# A minibinder for a SUF system NifU family protein

The binder covers a surface formed by the target's N-terminal helix, a neighbouring helix and nearby loops. The target is a SUF system NifU family Fe-S cluster assembly protein from the Parcubacteria group, possibly just one domain of it.

Target sequence: MTLYQDQILDHYRNPRNFGSLEKPTHVAEVKNPTCGDSLHMDIAVQNGTIADVRFSGSGCAISQASASLLIEYVKGKTVKTALSLGPQDILELLGVPLSPGRVKCGLLSLETLKKSLTDK

Starting binder, 63 residues: SEARRLLDRFVDRYEEHRAKASPREKRLYETFFRFLIQGDLAELREYAKNDPAAARFFRRILQ

Predicted complex (target, then binder):
Amino acid sequence: MTLYQDQILDHYRNPRNFGSLEKPTHVAEVKNPTCGDSLHMDIAVQNGTIADVRFSGSGCAISQASASLLIEYVKGKTVKTALSLGPQDILELLGVPLSPGRVKCGLLSLETLKKSLTDK
Amino acid sequence: SEARRLLDRFVDRYEEHRAKASPREKRLYETFFRFLIQGDLAELREYAKNDPAAARFFRRILQ
């Protein structure tokens, strides 16, 4: 198995920060209408910093692993840093090439994160 | 979903087998995981259809 396959499978089977927060400051849910995948995020922002994040939802291994990897990366970062992330940053976290039909699965995490941070 | 159930089955078998798997069996796991991580079941089935050893391996994992 490649290093990136091991990482994706680990985050799929043992997601970091799965669940919910008792007192989130930001919340969002995004659904992918093509495959029915969904992600929900609770975020606690304190003084412009992402103090805690939890995710839940259903989806393929790519969407779940992407959410787990992204959240692990952005905890402790500023909201400004999180909002500066683009699709290439998510693809680099995953480390494997995605088929065209799976790119949206990989980006669902970023879309949900940005929506939560921009919605009030 | 079928893709997630197959993926979970393959991960469970890989964890049980990893210490004793031959280099060839490890390559078969890697190939099947390439399809299963992305849910590419049609490509997985075509791969197994065209490789009898891969097909036998796939059936063994599902037992």
């Amino acid at each position: 198995m490649t290093l990136y396959q091991d990482q994706i499978l680990d985050h799929y089977r043992n997601p970091r920060n799965f669940g919910s927060l008792e007192k989130p400051t930001h919340v969002a849910e995004v659904k992918n209408p093509t495959c029915g995948d969904s992600l929900h995020m609770d975020i606690a922002v304190q003084n412009g910093t992402i103090a805690d994040v939890r995710f839940s939802g259903s989806g393929c291994a790519i969407s779940q692993a992407s959410a787990s990897l992204l959240i692990e990366y952005v905890k402790g970062k500023t909201v400004k840093t999180a909002l500066s992330l683009g699709p290439q940053d998510i693809l680099e976290l995953l480390g494997v090439p995605l088929s065209p039909g799976r790119v949206k699965c990989g980006l669902l995490s970023l879309e949900t994160l940005k929506k939560s941070l921009t919605d009030k | 979903s079928e893709a997630r159930r197959l993926l979970d089955r393959f991960v469970d078998r890989y964890e049980e087998h990893r210490a004793k798997a031959s280099p060839r069996e490890k390559r078969l796991y890697e190939t099947f995981f390439r399809f299963l991580i992305q849910g590419d079941l049609a490509e997985l089935r075509e791969y197994a259809k065209n490789d009898p050893a891969a097909a036998r391996f796939f059936r063994r994992i599902l037992q």

All structures and binding outcomes here are computational estimates, and none has been measured. Each variant is built on and compared with the reference, meaning the best design so far. Substitutions are always in the binder.

## Where the binder's helices meet the target

Problem: Classify L7M, in helix 1, as affinity-enhancing, affinity-reducing or neutral.

Solution: Affinity-reducing, by prediction. L7 rests against target L9 and Y12, whereas methionine touches Y12 and A61. Both side chains are hydrophobic, so leucine's branched shape may simply fit better.

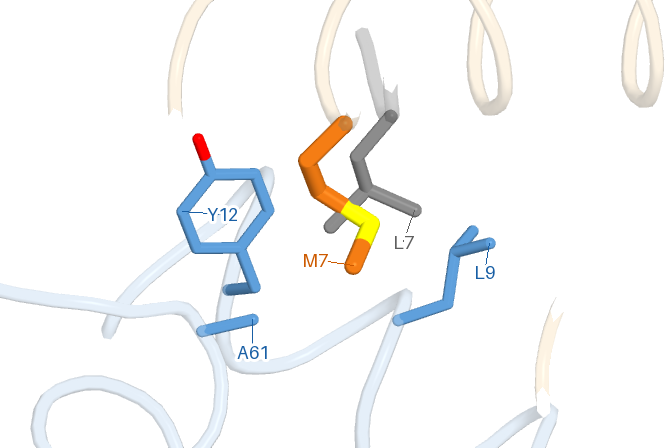
L7M beside target L9, Y12 and A61, with the old side chain gray, the new one orange and target residues blue. Throughout, dashed lines are the polar contacts of just the one model drawn; the discussion ignores those that don't recur across predictions.

Problem: True or false: E30D/I37S, in helix 2, strengthens predicted binding.

Solution: False; it gets much weaker, and no reliable complex emerges. In the reference, E30 touches target M1, and I37 nestles among target Q5, I8, L9 and I62. Small, polar serine probably cannot fill that space, though either substitution could be responsible.

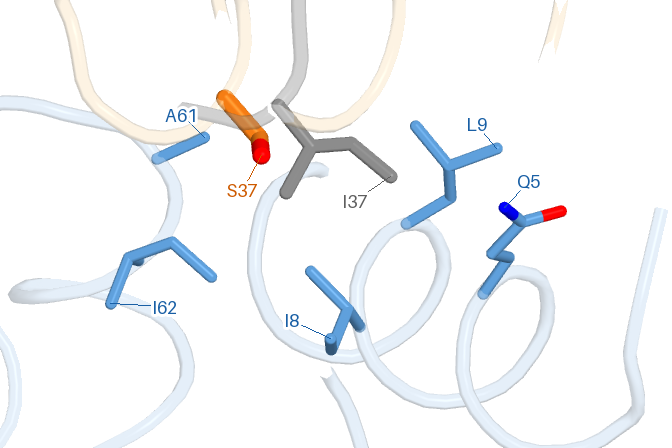
I37S beside target Q5, I8, L9, A61 and I62.

Problem: Is E30D/D40N a poorer binder than the reference?

Solution: Yes, it is predicted to be far poorer, again without a dependable pose. D40, in a loop, only grazes target S99 and R102. Both variants so far that carry aspartate at 30 suffer, perhaps because it suits helices poorly, but neither isolates it.

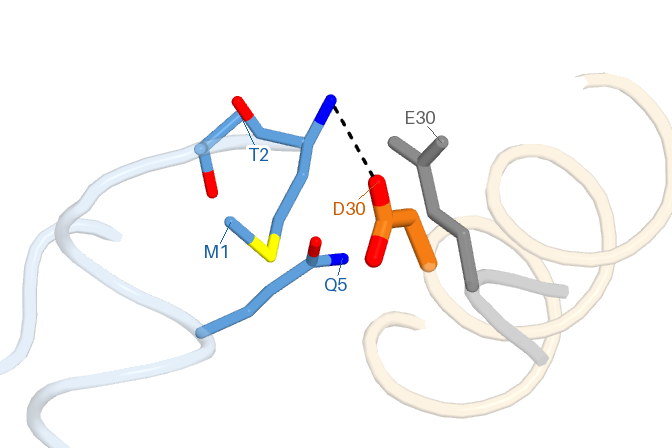
E30D beside target M1, T2 and Q5.

## The target's N terminus and the interface rim

Problem: Should A3E/E30A be carried forward?

Solution: Yes; it is predicted to boost binding and becomes the reference. Position 3 in helix 1, previously without a steady partner, forms a salt bridge with target R102. A30 still touches target M1 but loses a backbone hydrogen bond to target Q5. The new charge pair and the helix-friendly alanine may both contribute.

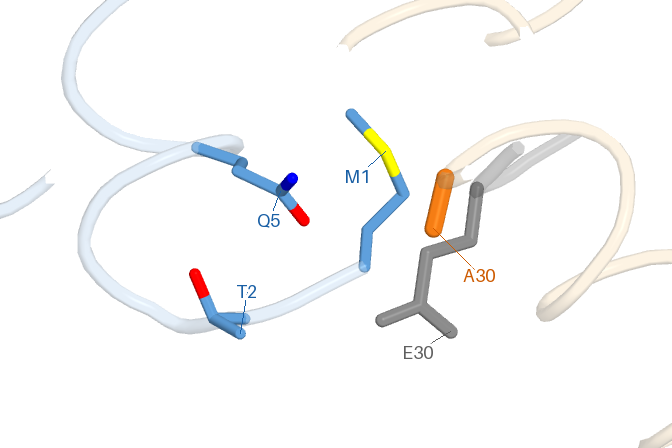
E30A beside target M1, T2 and Q5.

Problem: Is R4Y/K26I affinity-enhancing, affinity-reducing or neutral?

Solution: Strongly affinity-reducing in the model, which cannot place the binder with certainty. R4 in helix 1 lies along target Y12 and hydrogen-bonds to it, while K26 in helix 2 merely brushes target M1. Losing arginine's flexible, polar reach is the likelier cause.

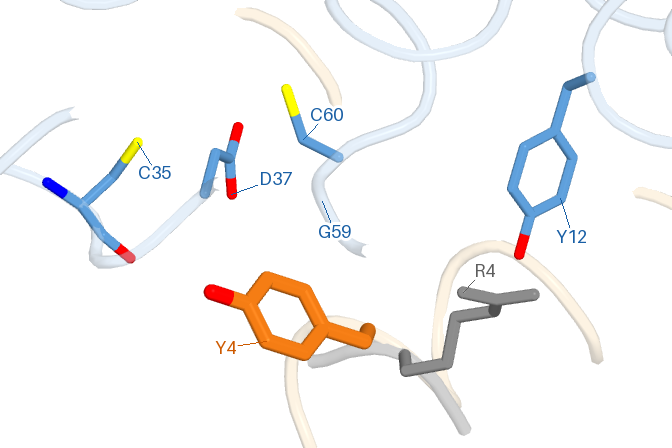
R4Y, laid onto the earlier design's pose, beside target Y12, G59 and C60.

Problem: True or false: L7F/K26E strengthens predicted binding.

Solution: False; it gets much weaker. F7 meets target Y12 and A61 as leucine does, and position 26 stays marginal, although binder I37 loses touch with target A61. The contacts explain little; a bulky ring or the reversed charge could be at fault.

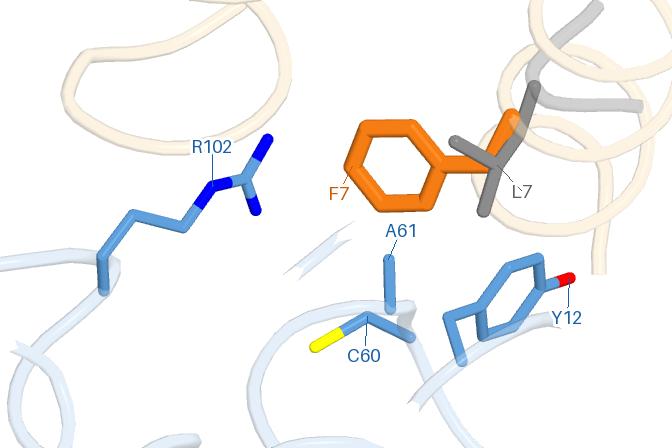
L7F beside target Y12, C60, A61 and R102.

Problem: Is R4L/A30W a poorer binder than the reference?

Solution: Yes, far poorer by prediction, with no trustworthy binding mode. Leucine cannot make R4's hydrogen bond to target Y12, and tryptophan may be too large where alanine sits against target M1. The two effects cannot be separated.

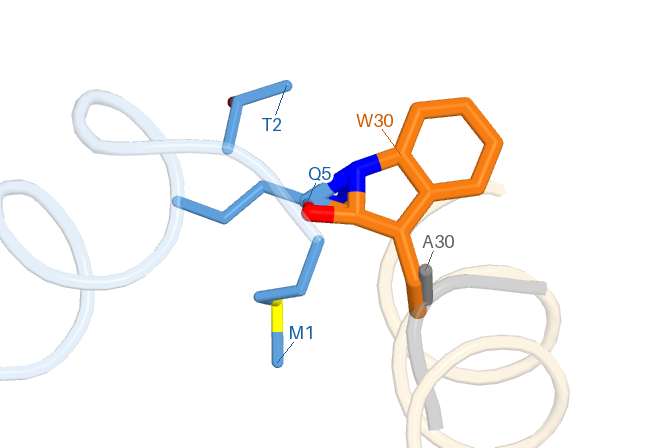
A30W beside target M1, T2 and Q5.

Problem: Should Y29F/A30E, in helix 2, be carried forward?

Solution: No; it is predicted to undermine binding. Position 29 skims target M1 with or without its hydroxyl. Glutamate trades alanine's close contact with M1 for glancing ones with target M1, T2 and Q5. This suggests that alanine suits position 30, though Y29F may also matter.

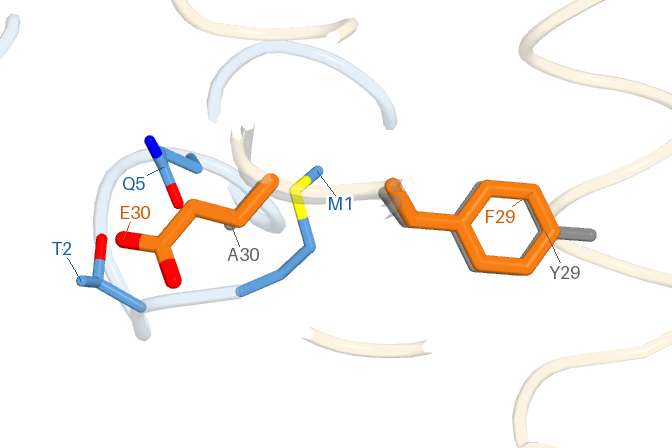
Y29F/A30E beside target M1, T2 and Q5.

Problem: Classify the effect of R18Y, in helix 1, on affinity.

Solution: Affinity-reducing, as computed. R18 forms a salt bridge with target D6. Tyrosine instead leans on target M1 and hydrogen-bonds to its backbone, which apparently does not repay the lost charge pair.

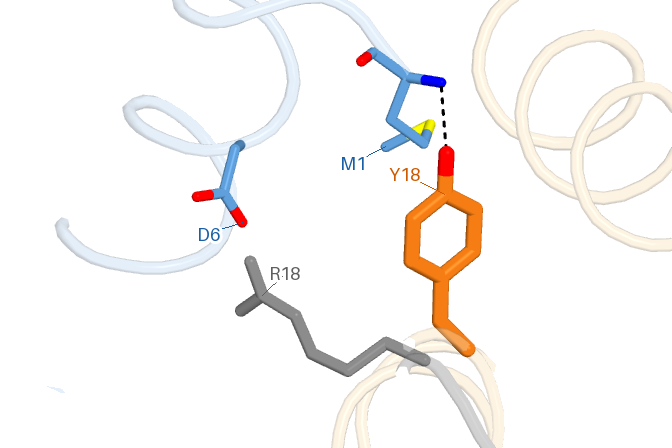
R18Y beside target M1 and D6.

Problem: True or false: K26M/R34M, in helix 2, strengthens predicted binding.

Solution: True, and this becomes the reference. Both old residues are charged and hardly reach the target. M26 now settles against target M1, and M34 against target Q5, V96 and P97. Flexible, nonpolar methionines plausibly cover these largely hydrophobic edges better, despite a few contacts lost elsewhere.

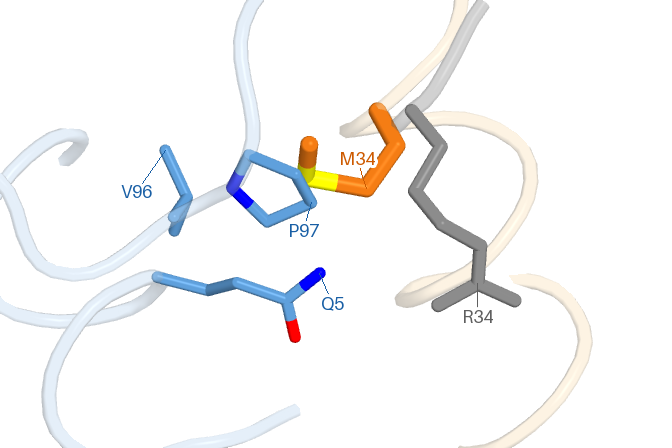
R34M beside target Q5, V96 and P97.

## The face of helix 1 and its neighbours

Problem: Is V11A/M34K a poorer binder than the reference?

Solution: No, it is predicted to be about equivalent, and the reference stays. A11 in helix 1 keeps valine's contacts with target L9 and R13. K34 loses target V96 and P97 and only grazes Q5. Either both substitutions matter little or their effects cancel.

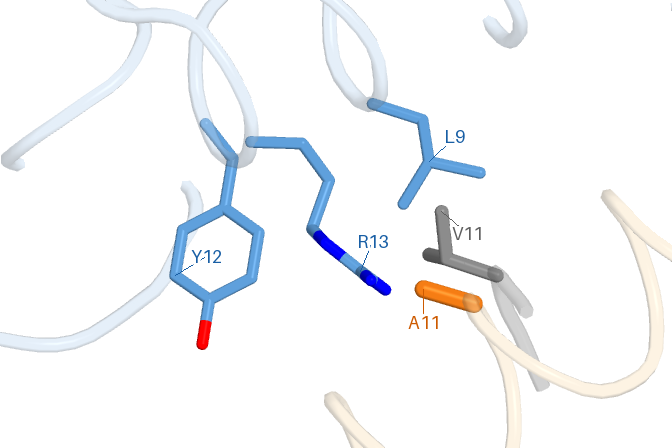
V11A beside target L9, Y12 and R13.

Problem: Should E3W be carried forward?

Solution: No; it is predicted to undermine binding severely. Tryptophan touches target C60 but gives up the salt bridge with target R102, and binder M34 loses target P97. This lone substitution suggests that charge is worth more than bulk at position 3.

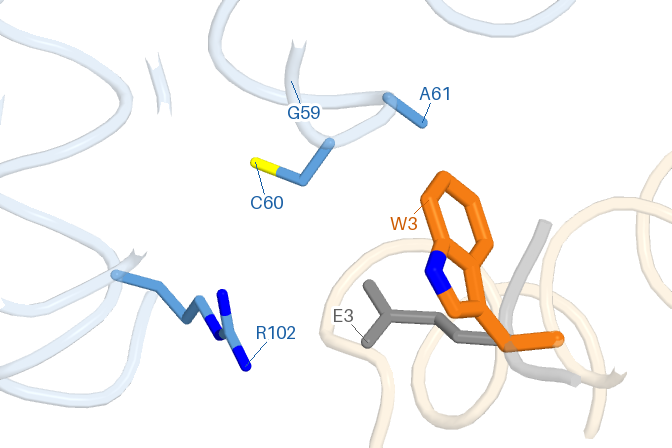
E3W beside target G59, C60, A61 and R102.

Problem: Is L7H/F33Y affinity-enhancing, affinity-reducing or neutral?

Solution: Strongly affinity-reducing by prediction, with no convincing complex. L7 rests on target Y12, and F33 in helix 2 sits among target M1, Q5, I8 and L9. Both substitutions bring polar groups into nonpolar contacts, where shedding water is probably costly.

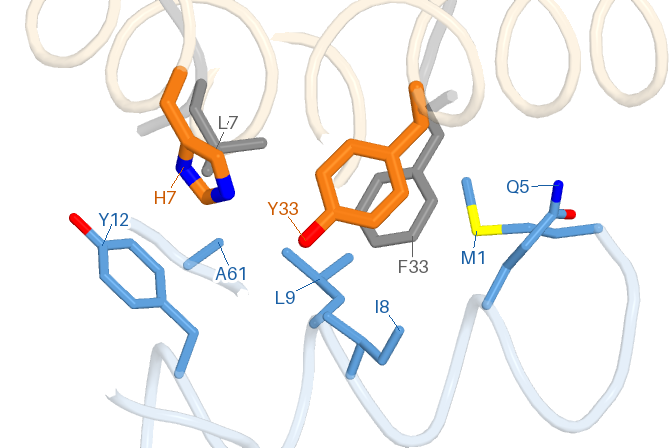
L7H/F33Y beside target M1, Q5, I8, L9, Y12 and A61.

Problem: True or false: V11A alone strengthens predicted binding.

Solution: True, and it becomes the reference. Alanine retains target L9 and R13, while binder D8 gains a salt bridge and a backbone hydrogen bond with R13, and binder Y14 reaches target D6. The smaller side chain may let helix 1 sit closer. By implication, M34K cancels this benefit in V11A/M34K, which supports methionine at 34.

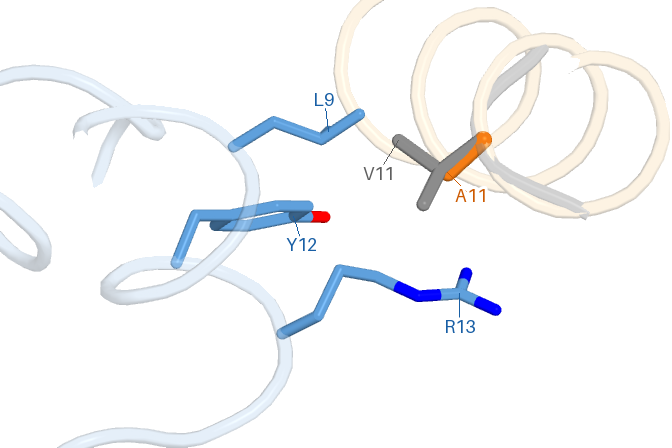
V11A beside target L9, Y12 and R13.

Problem: Is F10Y/Q38M a poorer binder than the reference?

Solution: Yes, far poorer in the model. Y10 in helix 1 leaves target M1 for target L9 and a hydrogen bond to Q5. M38 in helix 2 stays against target L98 and R102 but cannot make glutamine's hydrogen bond to the target S99 backbone. Binder R4 and D8 also lose contacts with target Y12, hinting that helix 1 shifts.

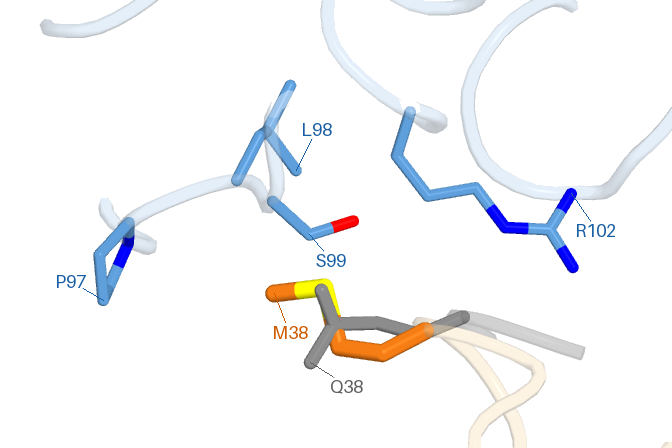
Q38M beside target P97, L98, S99 and R102.

Problem: Should L7A/E15R, in helix 1, be carried forward?

Solution: No; it is predicted to undermine binding severely. A7 still touches target Y12 but offers less surface. E15R breaks a salt bridge with target R13 and puts a like charge nearby, with no steady partner. Both probably cost something.

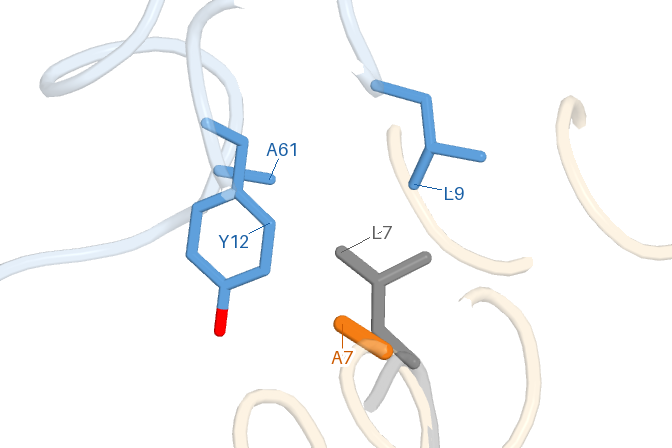
L7A beside target L9, Y12 and A61.

## What this target wants from a binder

The best design overall is A3E/V11A/K26M/E30A/R34M, with a confidently modelled interface and predicted binding far better than that of the starting design.

Final binder: SEERRLLDRFADRYEEHRAKASPREMRLYATFFMFLIQGDLAELREYAKNDPAAARFFRRILQ

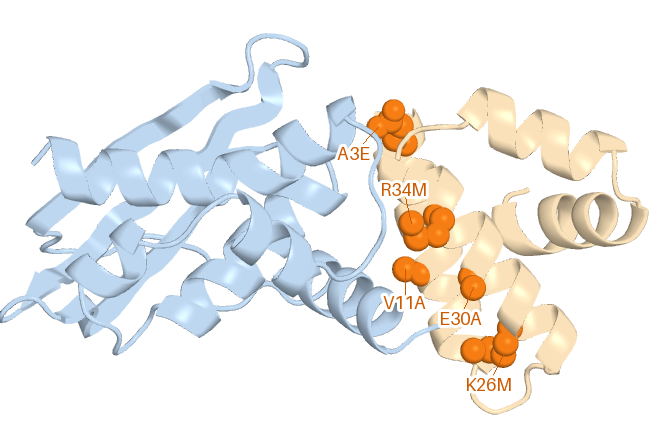
The whole final complex, with the target pale blue, the binder pale orange and side chains that differ from the start as orange spheres.

The predictions favor a closely fitted hydrophobic centre: binder L7 against target Y12, F33 against target I8 and L9, and I37 against target I62. They favor small alanines at 11 and 30, and methionine at 34 beside target V96 and P97. Methionine at 26 accompanies an improvement but is never tested alone.

Around this centre, they favor complementary charges: binder E3 for target R102, binder D8, D12 and E15 for target R13, and binder R18 for target D6. Binder R4 and Q38 add hydrogen bonds to target Y12 and the S99 backbone, respectively.

The predictions argue against trading the salt bridges at 3 and 18 for aromatic contacts, replacing L7, or putting lysine at 34. On weaker evidence from paired substitutions, they also disfavor polar groups at 33 and 37, acidic or bulky residues at 30, and giving up R4, E15 or Q38.